Notebook: an antibody Fv against a response regulator transcription factor

Target, a response regulator transcription factor from an unclassified Anaeromyxobacter, possibly one domain of it: MSLNVLLVEPDTALADEIRRAFGPAGLEVTSLPAGEQAVERCRQAQPDLILLAAELPDMSGFSVCNRLKRASQAVPLLLYTADATDAAIEAHRATRTRADDYLRKPFEMAELLGRAAALLHG
Starting antibody Fv, heavy chain (H:) and light chain (L:): VH: EVQLVESGGALVQPGRSLRLSCAASGFTSSNYYMHWVRQAPGKGLEWVSGISDNGRYTGYADSVKGRFTISRDNAKNSLYLQVNSLRAEDTALYYCVKVGGPEPGDEDYYYSFDYWGQGTLVTVSS VL: DIVMTQFPLSLPVTPGEPASISCRSSQSLGSKSVPGDVDWYLQKPGQSPQLLIYLESNRASGVPDRFSGSGSGTDFTLKISRVEAEDVGVYYCMQHSSPPTFGQGTRLEIK

Proteins of this family typically switch genes on or off in response to phosphorylation. Residues were numbered sequentially along each chain as shown, and any residue without an H: or L: prefix belonged to the target. Nothing here was tested at the bench: the structures were computed, and so was every effect on binding.

In the starting model the two chains divided the site. The heavy chain covered the target's helix through E90, A91, R93 and A94 and the loop after it, T95 to R98. There H:Y33 lay against A94, T95 and R96, H:D53 formed a salt bridge with R96, and H:K65 formed one with E90. The light chain covered E36 and V39, the loop at D58 to S60, and the helix from F62 to R70. Its first CDR loop did most of that work: L:S31 and L:S33 hydrogen-bonded to E36, and L:D37 paired with R70. The site was thus rich in arginine, with small alanines and a few greasy side chains between the charges. This design was the first current lead.

Trial 1 was L:V34->P, in CDR-L1. The valine sat against the target's E36, V39, M59 and R67. The predicted effect was negative, and the current lead stayed. The model gave no trustworthy placement for the proline, so its contacts could not be compared. Proline is also nonpolar, so lost greasiness is a poor explanation; its stiffer backbone may have suited the loop less well.

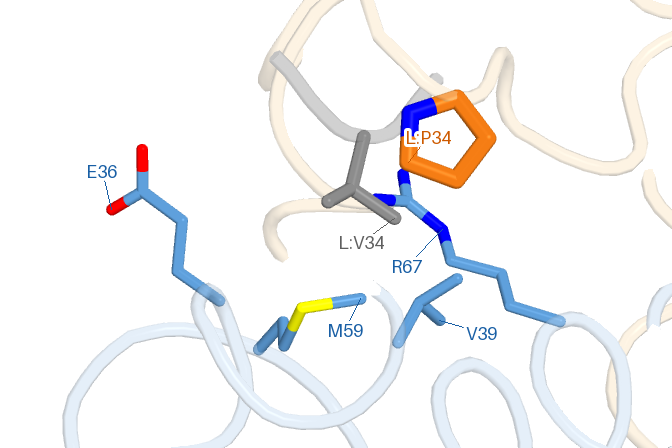
Close-up of L:V34->P, with the old side chain in gray, the new one in orange and the target's E36, V39, M59 and R67 in blue. Throughout, dashed lines are the polar contacts of just the one model drawn; the text counts only contacts that most of the models share.

Trial 2 was L:P35->Y, one residue along the same loop. The proline's backbone hydrogen-bonded to the target's R67. The variant ranked lower than the current lead, which was kept. No dependable pose came back for the tyrosine. Its much larger side chain, or the loss of proline's stiffness, may have disturbed the loop.

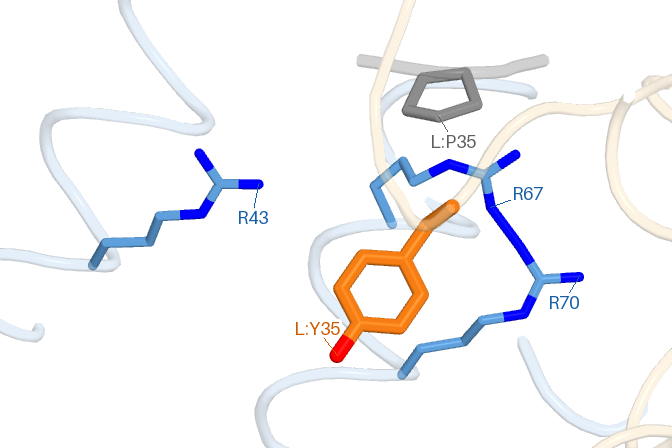
Close-up of L:P35->Y, the variant laid onto the earlier design's pose, with the target's R43, R67 and R70.

Trial 3 returned to the valine with L:V34->K, at the same contacts with E36, V39, M59 and R67. Predicted affinity fell, and the change was not carried forward. The model could not settle on a pose here either. A likely reason is that lysine put a positive charge where a nonpolar side chain had met V39 and M59, with R67 close by; the neighboring E36 evidently did not make up for it.

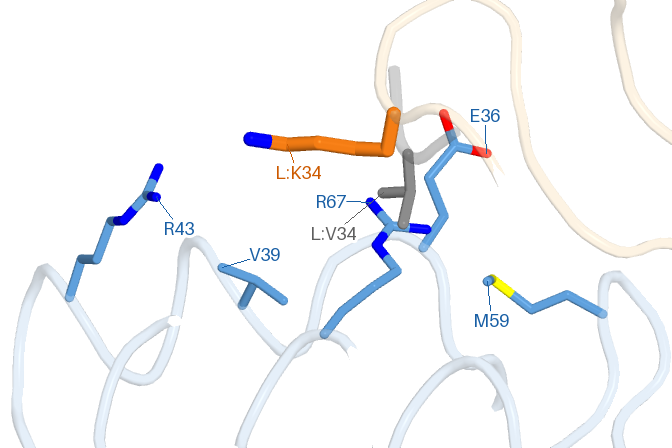
Close-up of L:V34->K, with the target's E36, V39, R43, M59 and R67.

Trial 4 moved to the heavy chain with H:G50->L, in CDR-H2. The glycine made only slight contact with the target's A94. The change was predicted to be strongly deleterious, and the current lead stood. The leucine's position was not predicted with confidence. Since glycine has no side chain, the added bulk probably had too little room beside the helix.

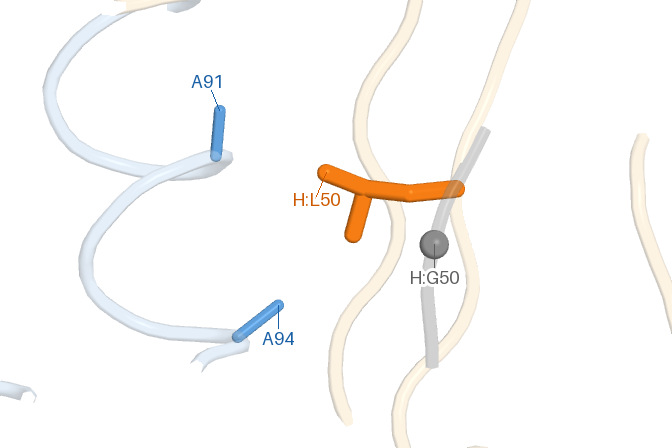
Close-up of H:G50->L, with the target's A91 and A94.

Trial 5 was L:L29->P, in CDR-L1. The leucine's contact was a hydrogen bond from its backbone to the target's S63. The change was predicted to be roughly neutral, and the leucine was retained. The proline's backbone kept the bond to S63, and H:N31 gained a backbone hydrogen bond to R96. The side chain probably mattered little because the contact here ran through the backbone.

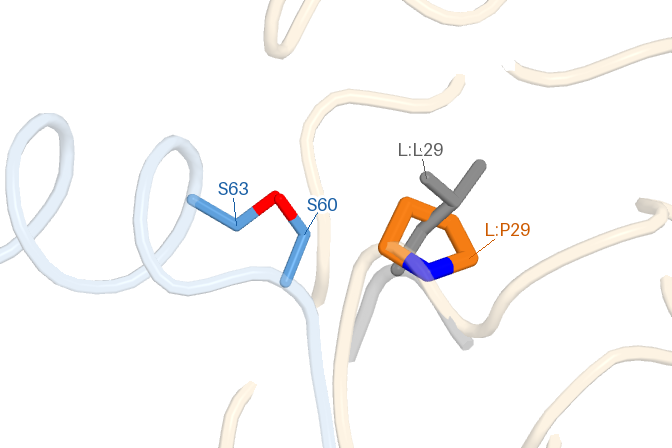
Close-up of L:L29->P, with the target's S60 and S63.

Trial 6 was L:G30->V, next in that loop. The glycine lightly brushed the target's D58 and M59. This change was predicted to diminish binding severely, so the glycine remained. The variant had no reliable pose. Side-chain bulk, where there had been none, was the likely problem.

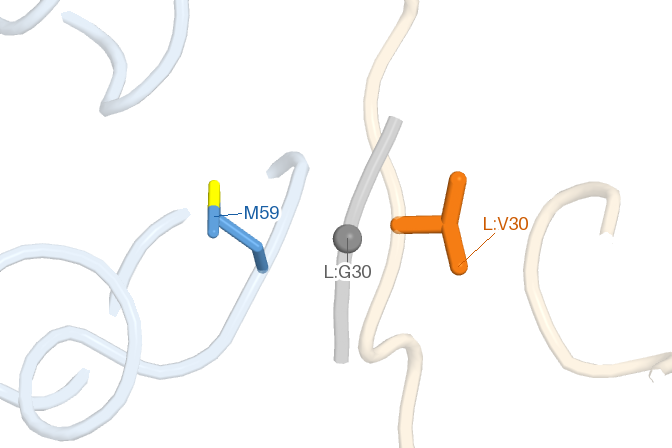
Close-up of L:G30->V, with the target's M59.

Trial 7 was L:D37->W, at the far end of CDR-L1. The aspartate hydrogen-bonded to the target's N66 and formed a salt bridge with R70. The variant ranked far lower, and the aspartate was kept. No confident placement emerged for the tryptophan. It carries no negative charge, so it could not have replaced the salt bridge with R70, and this probably accounts for part of the loss.

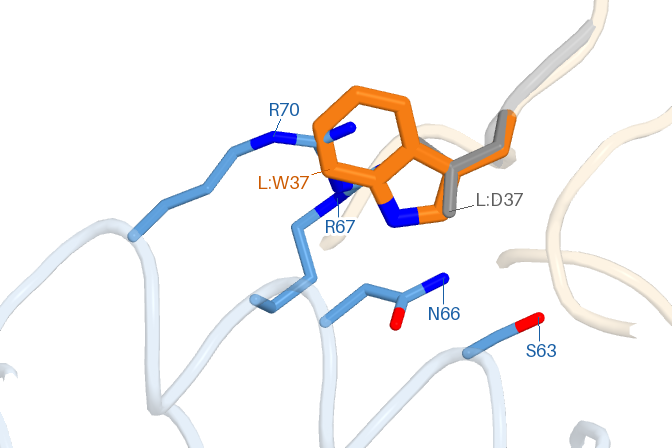
Close-up of L:D37->W, the variant laid onto the earlier design's pose, with the target's S63, N66, R67 and R70.

Trial 8 was H:Y33->K, in CDR-H1. The tyrosine lay against the target's A94, T95 and R96, and hydrogen-bonded to R98 and to the backbone of T95. Predicted affinity fell steeply, and the current lead was unchanged. The model was unsure where the lysine went. Its positive charge near R96 and R98 would be expected to repel them.

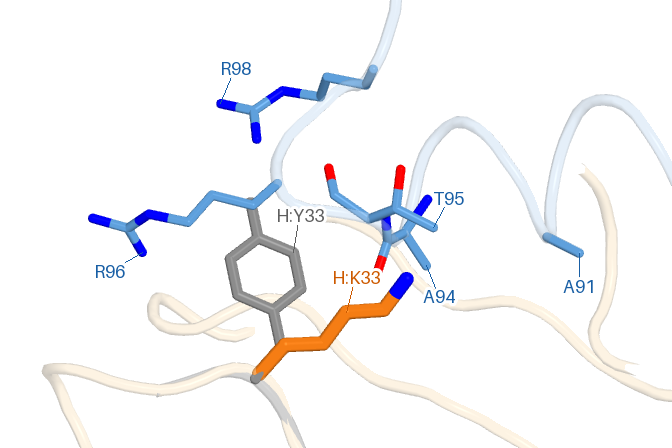
Close-up of H:Y33->K, the variant laid onto the earlier design's pose, with the target's A91, A94, T95, R96 and R98.

Trial 9 was L:G30->L, at the glycine that grazed D58 and M59. The predicted effect was again strongly negative, and the glycine stayed. Again there was no pose to rely on. Valine and leucine are both nonpolar and both much larger than glycine, so the pair of results fits a limit on size.

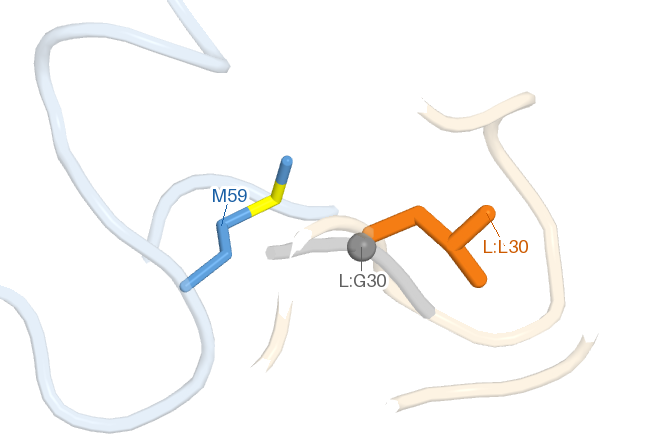
Close-up of L:G30->L, with the target's M59.

Trial 10 was H:Y111->E, in CDR-H3. The tyrosine rested on the target's R70, R96 and T97. The change was predicted to boost binding, and it was carried forward into a new current lead. The glutamate lay against R96 and its side chain hydrogen-bonded to that residue's backbone. H:Y109 also came to rest on R96, while L:S31 lost its hydrogen bond to E36. A negative charge among arginines is the likely advantage.

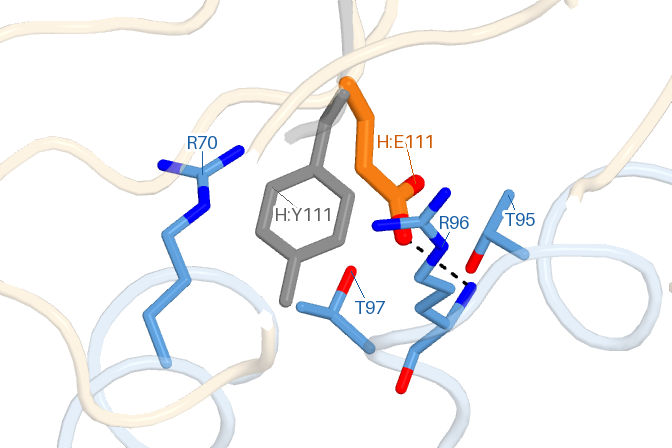
Close-up of H:Y111->E, with the target's R70, T95, R96 and T97.

Trial 11 tested the same position with H:E111->W, replacing the glutamate that touched R96. The variant ranked far lower, and the glutamate was kept. The tryptophan sat on R70, R96 and T97, much as the original tyrosine had, but H:Y109 lost its contact with R96 and L:S31 its contact with E36. Loss of the negative charge beside the arginines probably contributed.

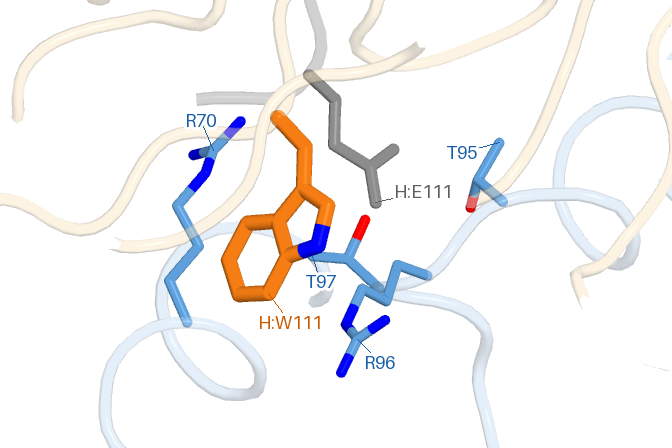
Close-up of H:E111->W, with the target's R70, T95, R96 and T97.

Trial 12 was L:L55->G, in CDR-L2. The leucine only skimmed the target's R70. The change was predicted to make almost no difference, and it was not adopted. The glycine had no lasting contact with the target, and there had been little to lose.

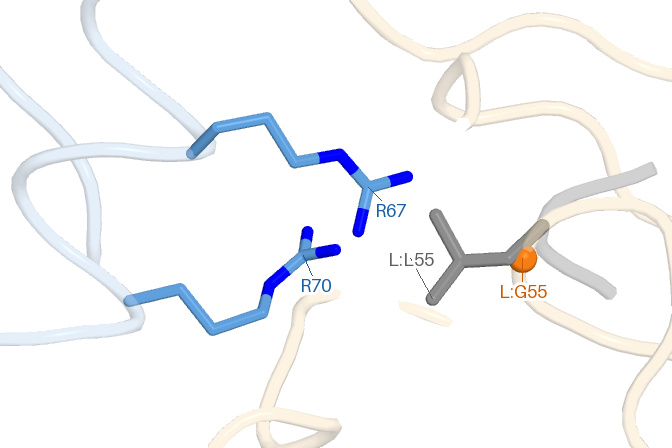
Close-up of L:L55->G, with the target's R67 and R70.

Trial 13 was L:S97->T, in CDR-L3. The serine hydrogen-bonded to the target's S63. Predicted affinity rose, and the threonine joined the current lead. It nestled against F62 and S63, though the hydrogen bond was no longer seen, and H:W47 and H:Y109 lost their contacts with A91 and R96. Threonine's extra methyl group probably helped by meeting the aromatic F62.

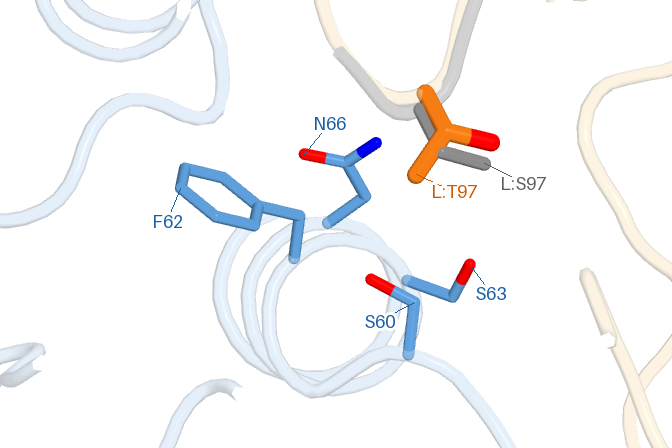
Close-up of L:S97->T, with the target's S60, F62, S63 and N66.

Trial 14 was H:Y57->V, in CDR-H2. The tyrosine lay across the target's R93, A94 and R98. The change was predicted to be markedly deleterious, and the tyrosine stayed. The valine still reached R93 and A94 but not R98. Gains elsewhere, H:W47 against A91 and a hydrogen bond from L:T97 to S63, did not offset the loss. The smaller, non-aromatic side chain probably covered the arginines less well.

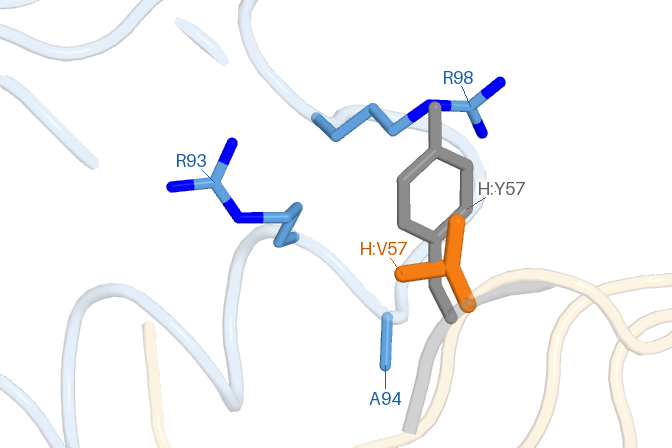
Close-up of H:Y57->V, with the target's R93, A94 and R98.

Trial 15 was H:Y33->R. In the current lead this tyrosine touched A94, T95 and R96 and hydrogen-bonded to R98. Binding was predicted to be much weaker, and the current lead held. The arginine kept A94 and T95 but lost R96 and R98, while H:P104 moved onto R96 and the backbone of H:Y109 hydrogen-bonded to R70. As with lysine, a positive charge facing arginines is the likely fault.

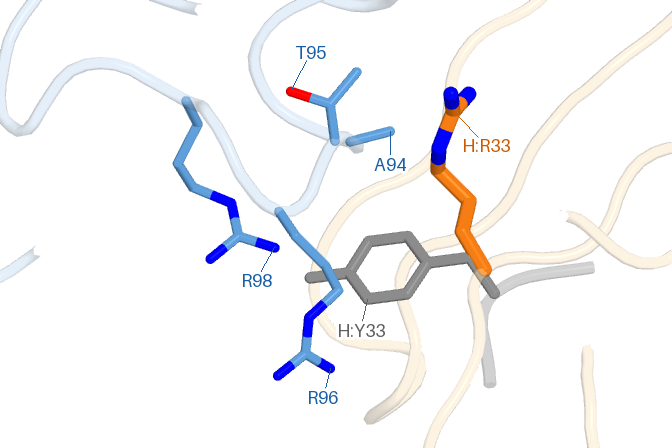
Close-up of H:Y33->R, with the target's A94, T95, R96 and R98.

Trial 16 was L:P99->Q, in CDR-L3. The proline sat against the target's A88. The variant ranked higher and became the current lead. The glutamine rested on A91 instead, L:S98 took up the contact with A88, and the backbone of L:T97 gained a hydrogen bond to N66. These neighboring gains may explain the benefit better than the glutamine's own modest contact.

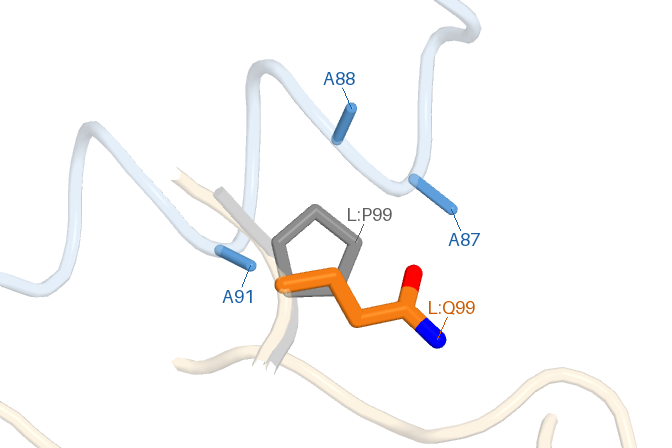
Close-up of L:P99->Q, with the target's A87, A88 and A91.

Trial 17 was H:Y33->L, at the tyrosine that touched A94, T95 and R96 and hydrogen-bonded to R98. The change was predicted to be beneficial, and it was carried forward. The leucine kept A94 and T95 but gave up R96 and R98; H:S52 gained contact with A94, and L:S31 hydrogen-bonded to E36. An uncharged, nonpolar side chain appears to suit A94 and avoids the repulsion expected of lysine or arginine.

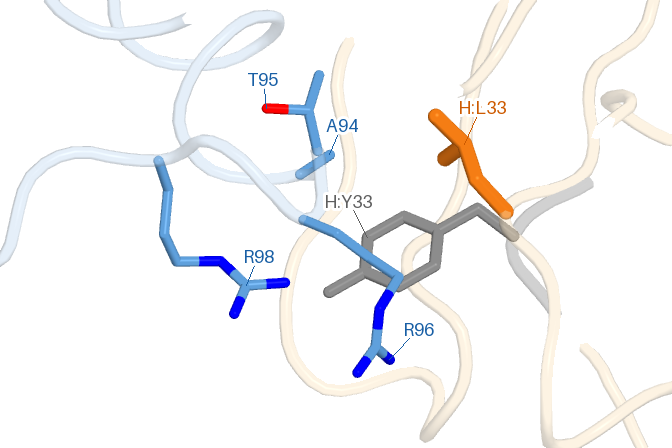
Close-up of H:Y33->L, with the target's A94, T95, R96 and R98.

The lead after trial 17 was the best design overall. It carried H:Y111->E, L:S97->T, L:P99->Q and H:Y33->L, and was predicted to bind far better than the starting design.

Best design, heavy and light chains: VH: EVQLVESGGALVQPGRSLRLSCAASGFTSSNYLMHWVRQAPGKGLEWVSGISDNGRYTGYADSVKGRFTISRDNAKNSLYLQVNSLRAEDTALYYCVKVGGPEPGDEDYYESFDYWGQGTLVTVSS VL: DIVMTQFPLSLPVTPGEPASISCRSSQSLGSKSVPGDVDWYLQKPGQSPQLLIYLESNRASGVPDRFSGSGSGTDFTLKISRVEAEDVGVYYCMQHTSQPTFGQGTRLEIK

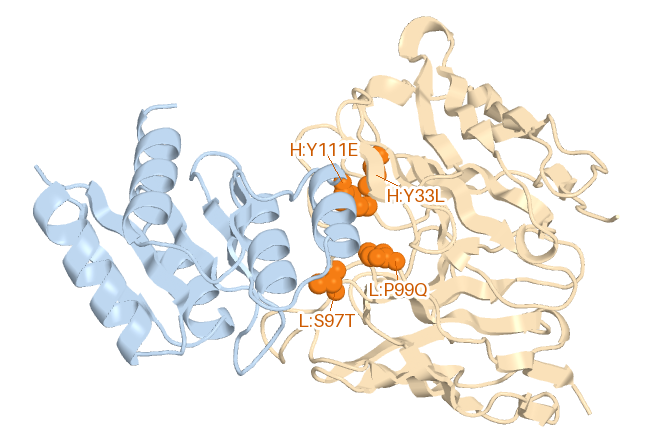
The whole final complex, with the target in pale blue, the binder in pale orange and the side chains that differ from the start as orange spheres.

What does this target want from a binder? The predictions favor negative charge near its arginines. Glutamate at H:111 ranked above both tyrosine and tryptophan, and L:D37, which pairs with R70, did not tolerate tryptophan. H:D53 paired with R96 throughout but was never varied, so its value is only inferred.

Beside A94 and T95, H:33 favors leucine over tyrosine, and both over lysine or arginine: positive charge is best avoided there. H:57 favors a broad aromatic side chain across R93, A94 and R98; valine was too little.

In the light chain, L:34 favors valine, with proline and lysine both ranking lower, and L:35 favors proline over tyrosine. Glycine is favored at L:30, where two larger side chains failed, and at H:50, where only leucine was tried. At L:97 threonine is favored over serine, against F62 and S63. Glutamine is favored over proline at L:99, though the reason is less clear. L:29 and L:55 seem tolerant, judging from one change each, and so offer little to gain from the side chains tried.